# Designing a nanobody against an ABM domain-containing protein

The target is an ABM domain-containing protein from an Acidimicrobiaceae bacterium.

Target sequence: MIVLAGNITFDPERSDDMLAAVATVVEATRAEEGCLEYVIAADPLIAGQLNLFERWESDEHLGAHQKADHSRIFQRALGDCGMSGVSIERYDGASVTKLL

Starting nanobody, numbered sequentially along the chain: QVQLVESGGGLVQPGGSLRLSCAASGFDLDDYSNNWYRQVPGQGLEWVTSIIFDFYPTYADSVKGRFTVSRDNPKSTVSLQMNSLKPEDTGVYYCMARQLYNPNYYHWGQGTQVTVSS

This is the structural model for those sequences.
């Protein structure tokens, strides 16, 4: 099980276009095999920041996700919307305990 | 087979320009960050620049404004345009590709010599 978490920054004047692209990629990605969690959301305080949280069953599932058409389309949308920063970390081997 | 092959190095005068090329084969550049490092004589490897998604480059402070990295995925090629070259830019330049979401998987080229001298 793989966890990805972080943020992306983009041109805040392109927020409507960026969030439309986010909705499209989130919908398609949640239908993928091995997608356990997939969240991309605008930061409530920082204009032009997207916060990301993802969980994947395996490297094979994550690898297939990277090659998917909807992932490539989203990458292009990031460029079109002026992506200016990215910070994504990978967590391996984490224990999971449901609290609530 | 997975390969990265650099070309375009040479001898150039201070203030001159060179364009390095890195030809990739045996893997899909879309899955990787692409990086340039240089081995300066008498020093270790120095990170020069990285590019992800064909549109998000980052640069070492020492080369900002002078160097431009680009990637052409259909041609499986990464390029480094080096302008306003200085003697301290002399070294062997290596391209490296690192898998975006699995950083333990990477490939190195064999390098190309850049010499900046009067």
């Amino acid at each position: 099980m793989i966890v990805l978490a972080g943020n992306i920054t983009f041109d805040p004047e392109r927020s409507d276009d960026m969030l439309a692209a986010v909705a499209t990629v989130v919908e398609a990605t949640r239908a993928e095999e091995g997608c356990l969690e997939y969240v991309i959301a605008a930061d409530p305080l920082i204009a032009g920041q997207l916060n990301l949280f993802e969980r994947w069953e395996s490297d094979e599932h994550l690898g297939a996700h990277q090659k998917a058409d909807h992932s490539r389309i989203f990458q292009r949308a990031l460029g079109d919307c002026g992506m200016s920063g990215v910070s994504i970390e990978r967590y391996d081997g984490a224990s999971v305990t449901k609290l609530l | 087979q997975v390969q990265l092959v650099e070309s375009g190095g040479g001898l150039v005068q201070p203030g001159g320009s060179l364009r390095l090329s890195c030809a990739a084969s045996g893997f899909d550049l879309d899955d990787y960050s692409n990086n340039w490092y240089r081995q300066v004589p008498g020093q270790g490897l120095e990170w020069v620049t990285s590019i992800i998604f064909d549109f998000y480059p980052t640069y070492a402070d020492s080369v900002k404004g002078r160097f431009t990295v680009s990637r052409d995925n259909p041609k499986s090629t990464v390029s480094l345009q080096m302008n306003s070259l200085k003697p301290e830019d002399t070294g062997v330049y290596y391209c490296m590709a690192r898998q975006l979401y699995n950083p333990n998987y990477y490939h190195w080229g064999q390098g190309t010599q850049v010499t900046v001298s009067s």

Every structure and outcome here is a model's prediction, untested by experiment.

## 1. D30E+L100F

The starting nanobody is our template. Its Asp30 makes a backbone hydrogen bond to target Arg72, and its Leu100 grazes target Gln66. Is D30E+L100F a gain, a loss, or a wash?

A predicted wash, so the template stays. Glu30 forms a salt bridge with Arg72 and rests against it, while Phe100 still only grazes Gln66. An exposed charge pair may add little, since water competes for it.

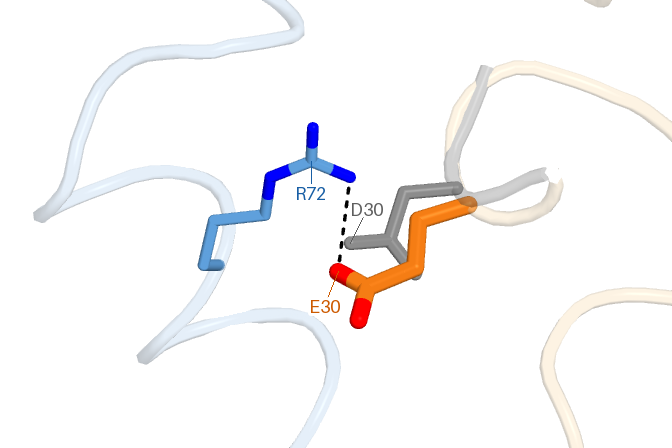
D30E beside target Arg72, with the old side chain gray, the new one orange and the target blue. Only one of the repeated predictions is pictured each time, with dashes for its possible hydrogen bonds; some don't hold up in repeat predictions, and the text doesn't count them.

## 2. I52V+F53R

Binder Ile52 brushes target Met83 and Val86, while Phe53 lies against target Gln75 and Met83. Is I52V+F53R expected to increase affinity?

No, a large decrease is expected, and the binder has no reliable placement. Putting a charge where a ring covered methionine is the likelier cause, though the mutations are not separated.

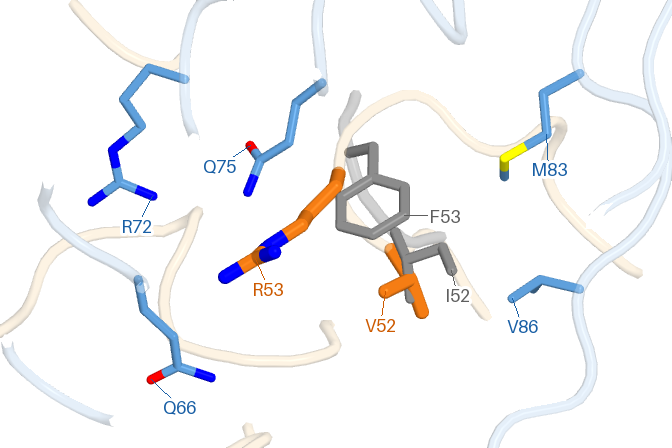
I52V+F53R laid onto the template's pose, with target Gln66, Arg72, Gln75, Met83 and Val86.

## 3. Y56R+N102S

Binder Tyr56 lies along target Met83, Ser84, Gly85 and Val86, and Asn102 just reaches target Asp59 and Arg90. Should we expect Y56R+N102S to leave binding intact, or change it?

Expect a change, much for the worse. No dependable complex emerges. A flat ring probably suits this stretch, where glycine leaves the target's backbone accessible, better than flexible, charged arginine.

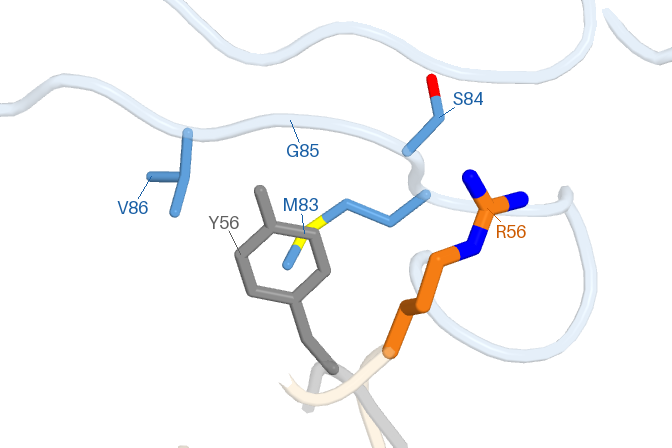
Y56R laid onto the template's pose, beside target Met83 through Val86.

## 4. D30Y+F53K

Binder Asp30 has its backbone hydrogen bond to target Arg72, and Phe53 covers target Gln75 and Met83. Does D30Y+F53K bring a gain, a loss, or neither?

A large predicted loss, with the binding position uncertain. As in design 2, a positive charge replaces Phe53, which suggests that this patch favors a nonpolar partner.

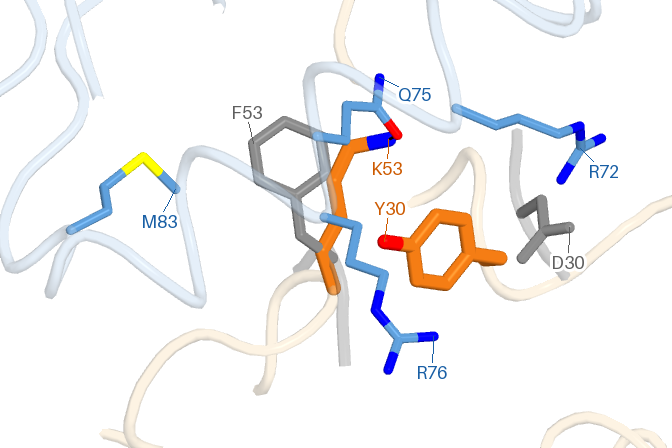
D30Y+F53K near target Arg72, Gln75, Arg76 and Met83.

## 5. L29I+I52L

Binder Leu29 has no lasting contact with the target, and Ile52 only skims target Met83 and Val86. Is L29I+I52L expected to raise affinity?

Yes, an increase is expected, and this design becomes the template. Ile29 stays off the target and Leu52 skims the same residues, so the contacts do not explain the gain.

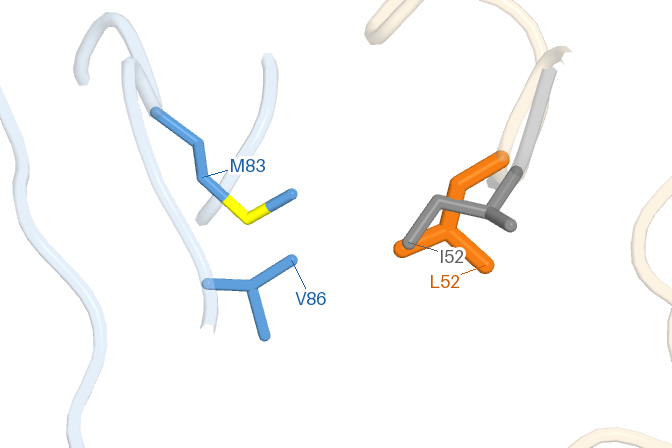
I52L beside target Met83 and Val86.

## 6. T58K+L100F

Binder Thr58 makes no persistent target contact, and Leu100 lightly touches target Gln66. Should T58K+L100F leave binding intact, or change it?

Predicted binding changes for the worse. Lys58 finds no steady partner, and Phe100 brushes target Gln66 and Gln75, which offers no clear explanation. Since L100F is also part of the neutral design 1, suspicion leans toward T58K.

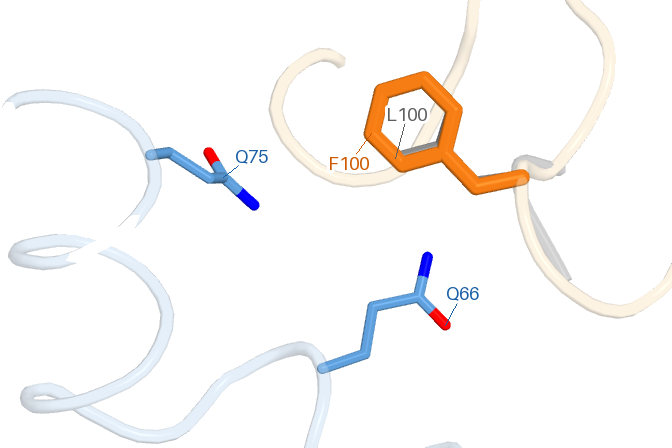
L100F beside target Gln66 and Gln75.

## 7. D28N+Y56W

In the template, Asp28 forms a salt bridge with target Arg72, and Tyr56 spans target Met83 through Val86. A quick check on D28N+Y56W: gain, loss, or wash?

A predicted loss. Asn28 scarcely reaches Arg72, and Trp56 keeps Met83 through Gly85 but loses Val86. Binder Asp31 also trades its salt bridge with target Lys67 for simple packing. Weaker charge pairing, a poorer ring fit, or both could be responsible.

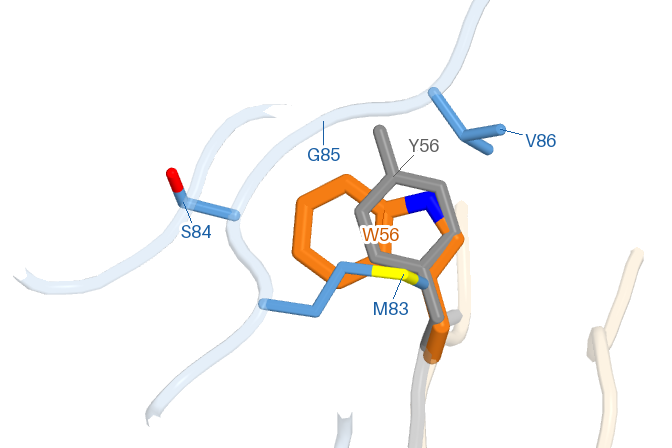
Y56W along target Met83, Ser84, Gly85 and Val86.

## 8. F53S+L100D

Binder Phe53 rests on target Gln75 and Met83, while Leu100 sits at the edge of target Gln66. Is higher affinity expected from F53S+L100D?

No, a steep drop is expected, and the binder cannot be placed with confidence. Serine is uncharged, so the trouble at position 53 may be the missing ring itself, though Asp100 could contribute.

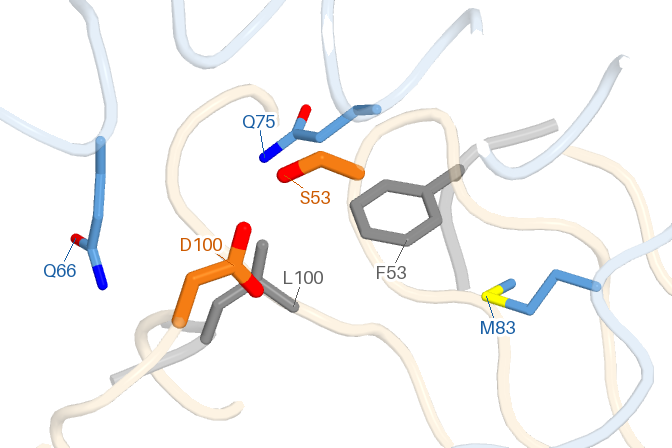
F53S+L100D near target Gln66, Gln75 and Met83.

## 9. D31S+F53V

Binder Asp31 forms salt bridges with target Lys67 and Arg72, and Phe53 meets target Gln75 and Met83. Should we expect binding to survive D31S+F53V unchanged?

No, predicted binding is far worse, with no trustworthy arrangement of the complex. Valine is nonpolar but may be too short to replace the ring, and serine gives up the negative charge. Either could matter.

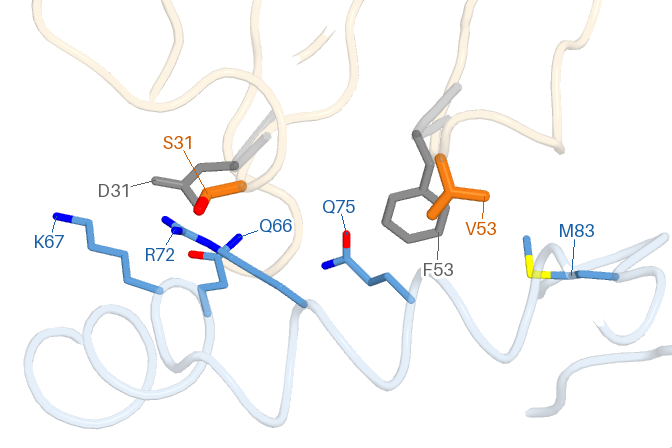
D31S+F53V with target Gln66, Lys67, Arg72, Gln75 and Met83.

## 10. D31T+Y56K

Binder Asp31 pairs with target Lys67 and Arg72, and Tyr56 covers target Met83 through Val86. Is D31T+Y56K a gain, a loss, or a wash?

A large predicted loss, leaving the binding position unresolved. The design removes an acid facing positive charges and a ring lying along a strand, so it plausibly weakens separate parts of the interface at once.

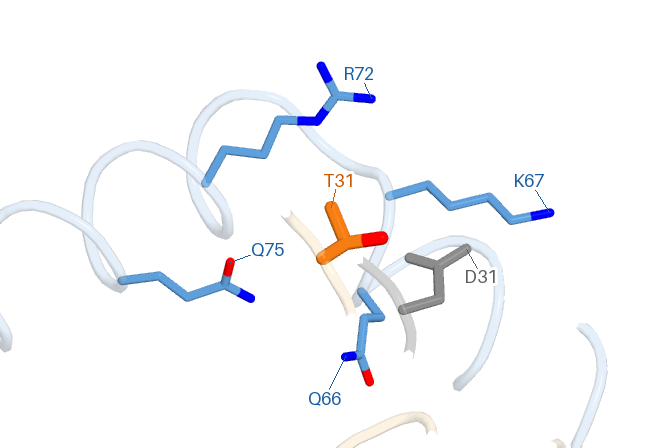
D31T near target Gln66, Lys67, Arg72 and Gln75.

## 11. D30E+F55Y

The template's Asp30 leans on target Arg72, and its Phe55 nestles against target Gln75, Leu78, Gly79 and Met83. Is D30E+F55Y expected to increase affinity?

Yes, an increase is predicted, and both mutations join the template. Glu30 forms a salt bridge with Arg72. Tyr55 stays against Leu78, Gly79 and Met83 and hydrogen-bonds to the backbone of Gln75 and Gly79, while binder Asp31 gains packing on target Lys67. A hydroxyl may suit this helix end by adding polar contacts without sacrificing the ring, but neither mutation can take sole credit.

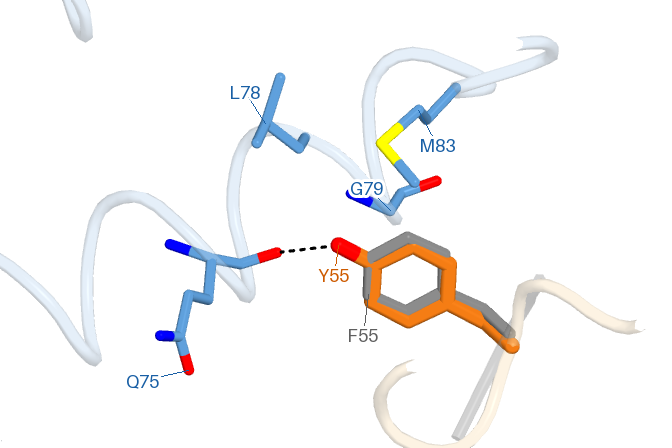
F55Y against target Gln75, Leu78, Gly79 and Met83.

## 12. L52I+N102H

Binder Leu52 grazes target Met83 and Val86, and Asn102 now hydrogen-bonds to target Asp59. Should we expect L52I+N102H to preserve binding, or change it?

Expect a change for the worse. His102 keeps the bond and presses on Asp59, while Ile52 grazes only Val86. Binder Gln99 gains a hydrogen bond to target Gln66, and binder Asp31 loses its packing on target Lys67. Together with design 5, this hints that position 52 prefers leucine, though neither design isolates it.

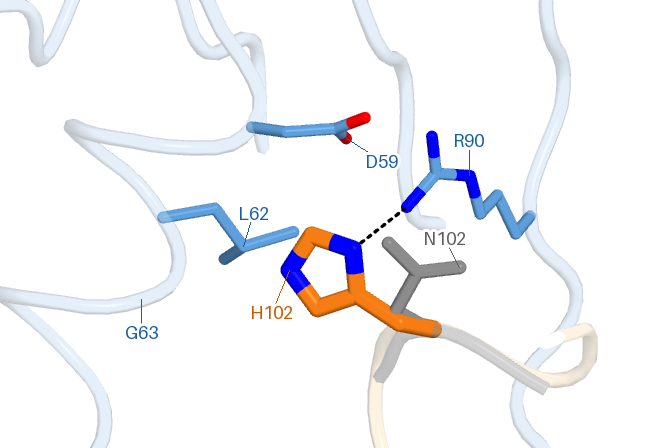
N102H near target Asp59, Leu62, Gly63 and Arg90.

## 13. S33E+L100Y

Binder Ser33 has no stable target contact, and Leu100 now sits against target Gln66. What does S33E+L100Y bring: gain, loss, or wash?

A predicted gain, making this the template. Tyr100 both rests on Gln66 and hydrogen-bonds to it, which a leucine side chain cannot do. Binder Tyr101 picks up target Gly63, while binder Asp31 loses a backbone hydrogen bond to Gln66. Tyr100 offers the visible explanation, but Glu33, despite lacking a steady contact, might help by adding negative charge toward a positive surface.

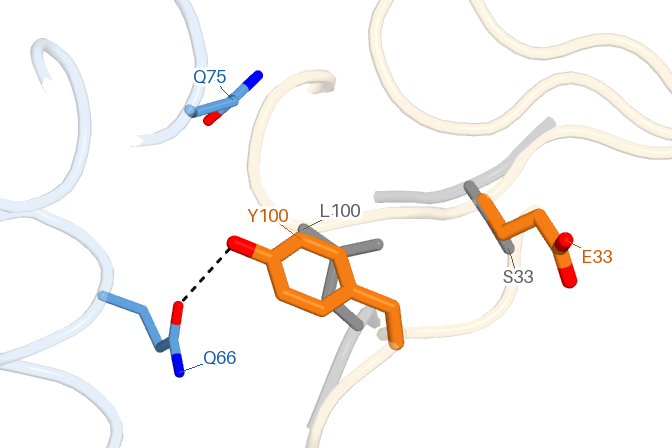
S33E+L100Y with target Gln66 and Gln75.

## 14. Y55F+Y100W

Binder Tyr55 hydrogen-bonds to the backbone of target Gln75 and Gly79, and Tyr100 to target Gln66. Is Y55F+Y100W expected to increase affinity?

No, about the same affinity is expected, and the template keeps its tyrosines. Those hydrogen bonds vanish, but Phe55 covers target Gln75, Leu78, Gly79 and Met83, and Trp100 lies against Gln66. Ring packing may matter more here than the hydroxyls, unless the mutations offset each other.

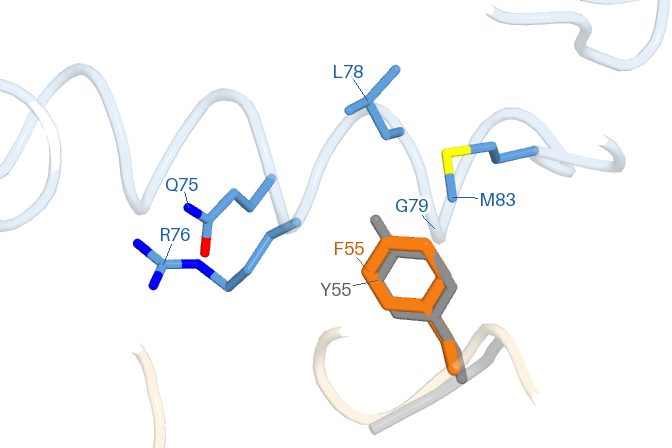
Y55F beside target Gln75, Arg76, Leu78, Gly79 and Met83.

## 15. Y55W+Y56A

Besides its hydrogen bonds, binder Tyr55 contacts target Leu78, Gly79 and Met83, while Tyr56 follows target Met83 through Val86. Should Y55W+Y56A leave binding intact, or change it?

Modelled binding becomes far worse. Trp55 bonds to the backbone of target Gln75 and touches Leu78, Met83 and Val86, but Ala56 holds no steady contact. The binder also loses Asp31's salt bridge with target Lys67 and Tyr100's hydrogen bond to target Gln66. Removing the ring at 56 probably loosens the interface, though tryptophan's bulk may contribute.

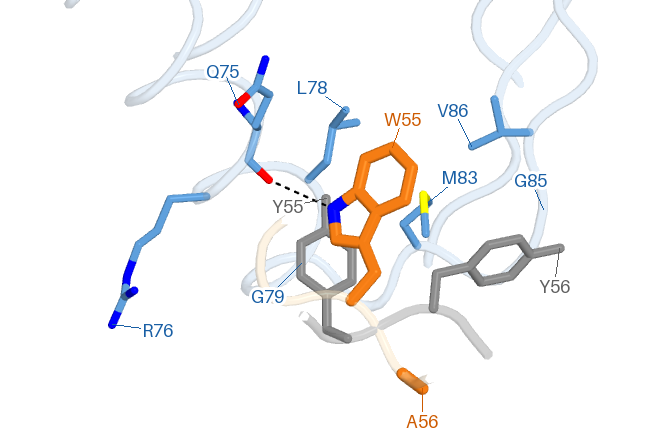
Y55W+Y56A with target Gln75, Arg76, Leu78, Gly79, Met83, Gly85 and Val86.

## 16. D54T+Y55R

Binder Asp54 just reaches target Arg76, and Tyr55 sits among target Gln75, Leu78, Gly79 and Met83. A quick check on D54T+Y55R: gain, loss, or wash?

A large predicted loss, without a reliable docking position. Arginine likely fits this largely nonpolar patch poorly, and both mutations make the loop more positive beside a target helix that already carries arginines.

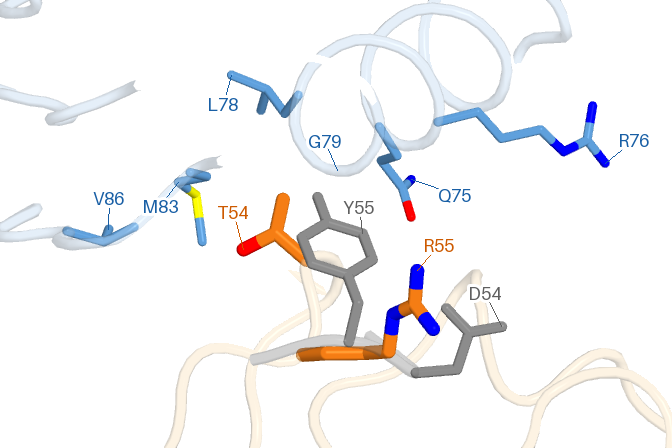
D54T+Y55R near target Gln75, Arg76, Leu78, Gly79, Met83 and Val86.

## 17. Y56N+Y101E

Binder Tyr56 lines target Met83 through Val86. Binder Tyr101 rests on target Leu62, Gly63 and Gln66 and makes a backbone hydrogen bond to target Arg90. Is Y56N+Y101E expected to improve affinity?

No, a large decrease is expected, and no convincing complex forms. Smaller polar side chains probably cannot replace the broad surfaces of these rings, though each mutation's share is unknown.

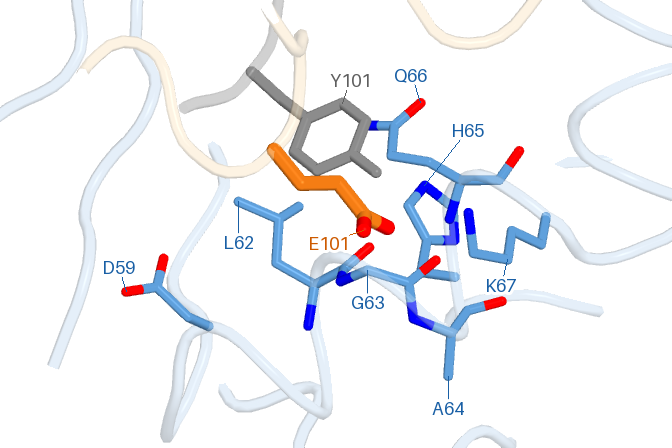
Y101E laid onto the template's pose, near target Asp59 and Leu62 through Lys67.

## What this target wants from a binder

The best design is design 13, which carries L29I+D30E+S33E+I52L+F55Y+L100Y. It is predicted to bind far better than the starting nanobody, and its interface is modelled with confidence.

Final sequence: QVQLVESGGGLVQPGGSLRLSCAASGFDIEDYENNWYRQVPGQGLEWVTSILFDYYPTYADSVKGRFTVSRDNPKSTVSLQMNSLKPEDTGVYYCMARQYYNPNYYHWGQGTQVTVSS

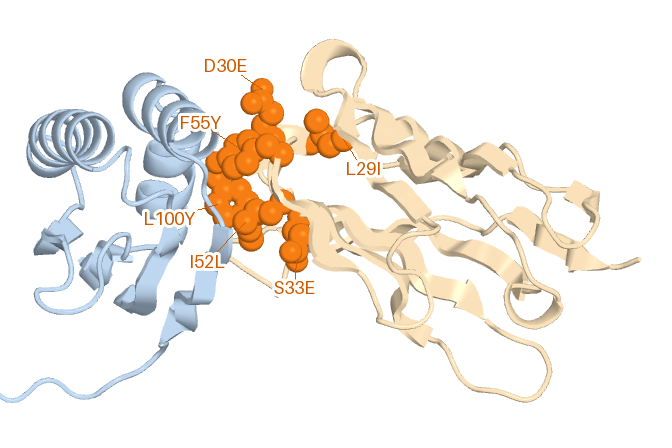
The final complex, with the target pale blue, the binder pale orange and side chains that differ from the start as orange spheres.

The predictions favor aromatic rings at binder positions 53, 55 and 56, gathered around target Met83 and the neighboring helix and strand: phenylalanine at 53, tyrosine or perhaps phenylalanine at 55, and tyrosine at 56. They also favor acids at binder positions 28, 30 and 31 facing target Arg72, with Asp31 reaching target Lys67 as well.

Along the target helix from Asp59 to Gln66, the favored binder offers rings at 100 and 101 and a hydrogen-bonding Asn102. Its Ile29, Glu33 and Leu52 accompany predicted gains with little or no target contact, so their individual roles remain open.

Above all, the predictions argue against small or charged replacements at binder positions 53, 55 and 56. Every design with one fares far worse, whatever mutation accompanies it.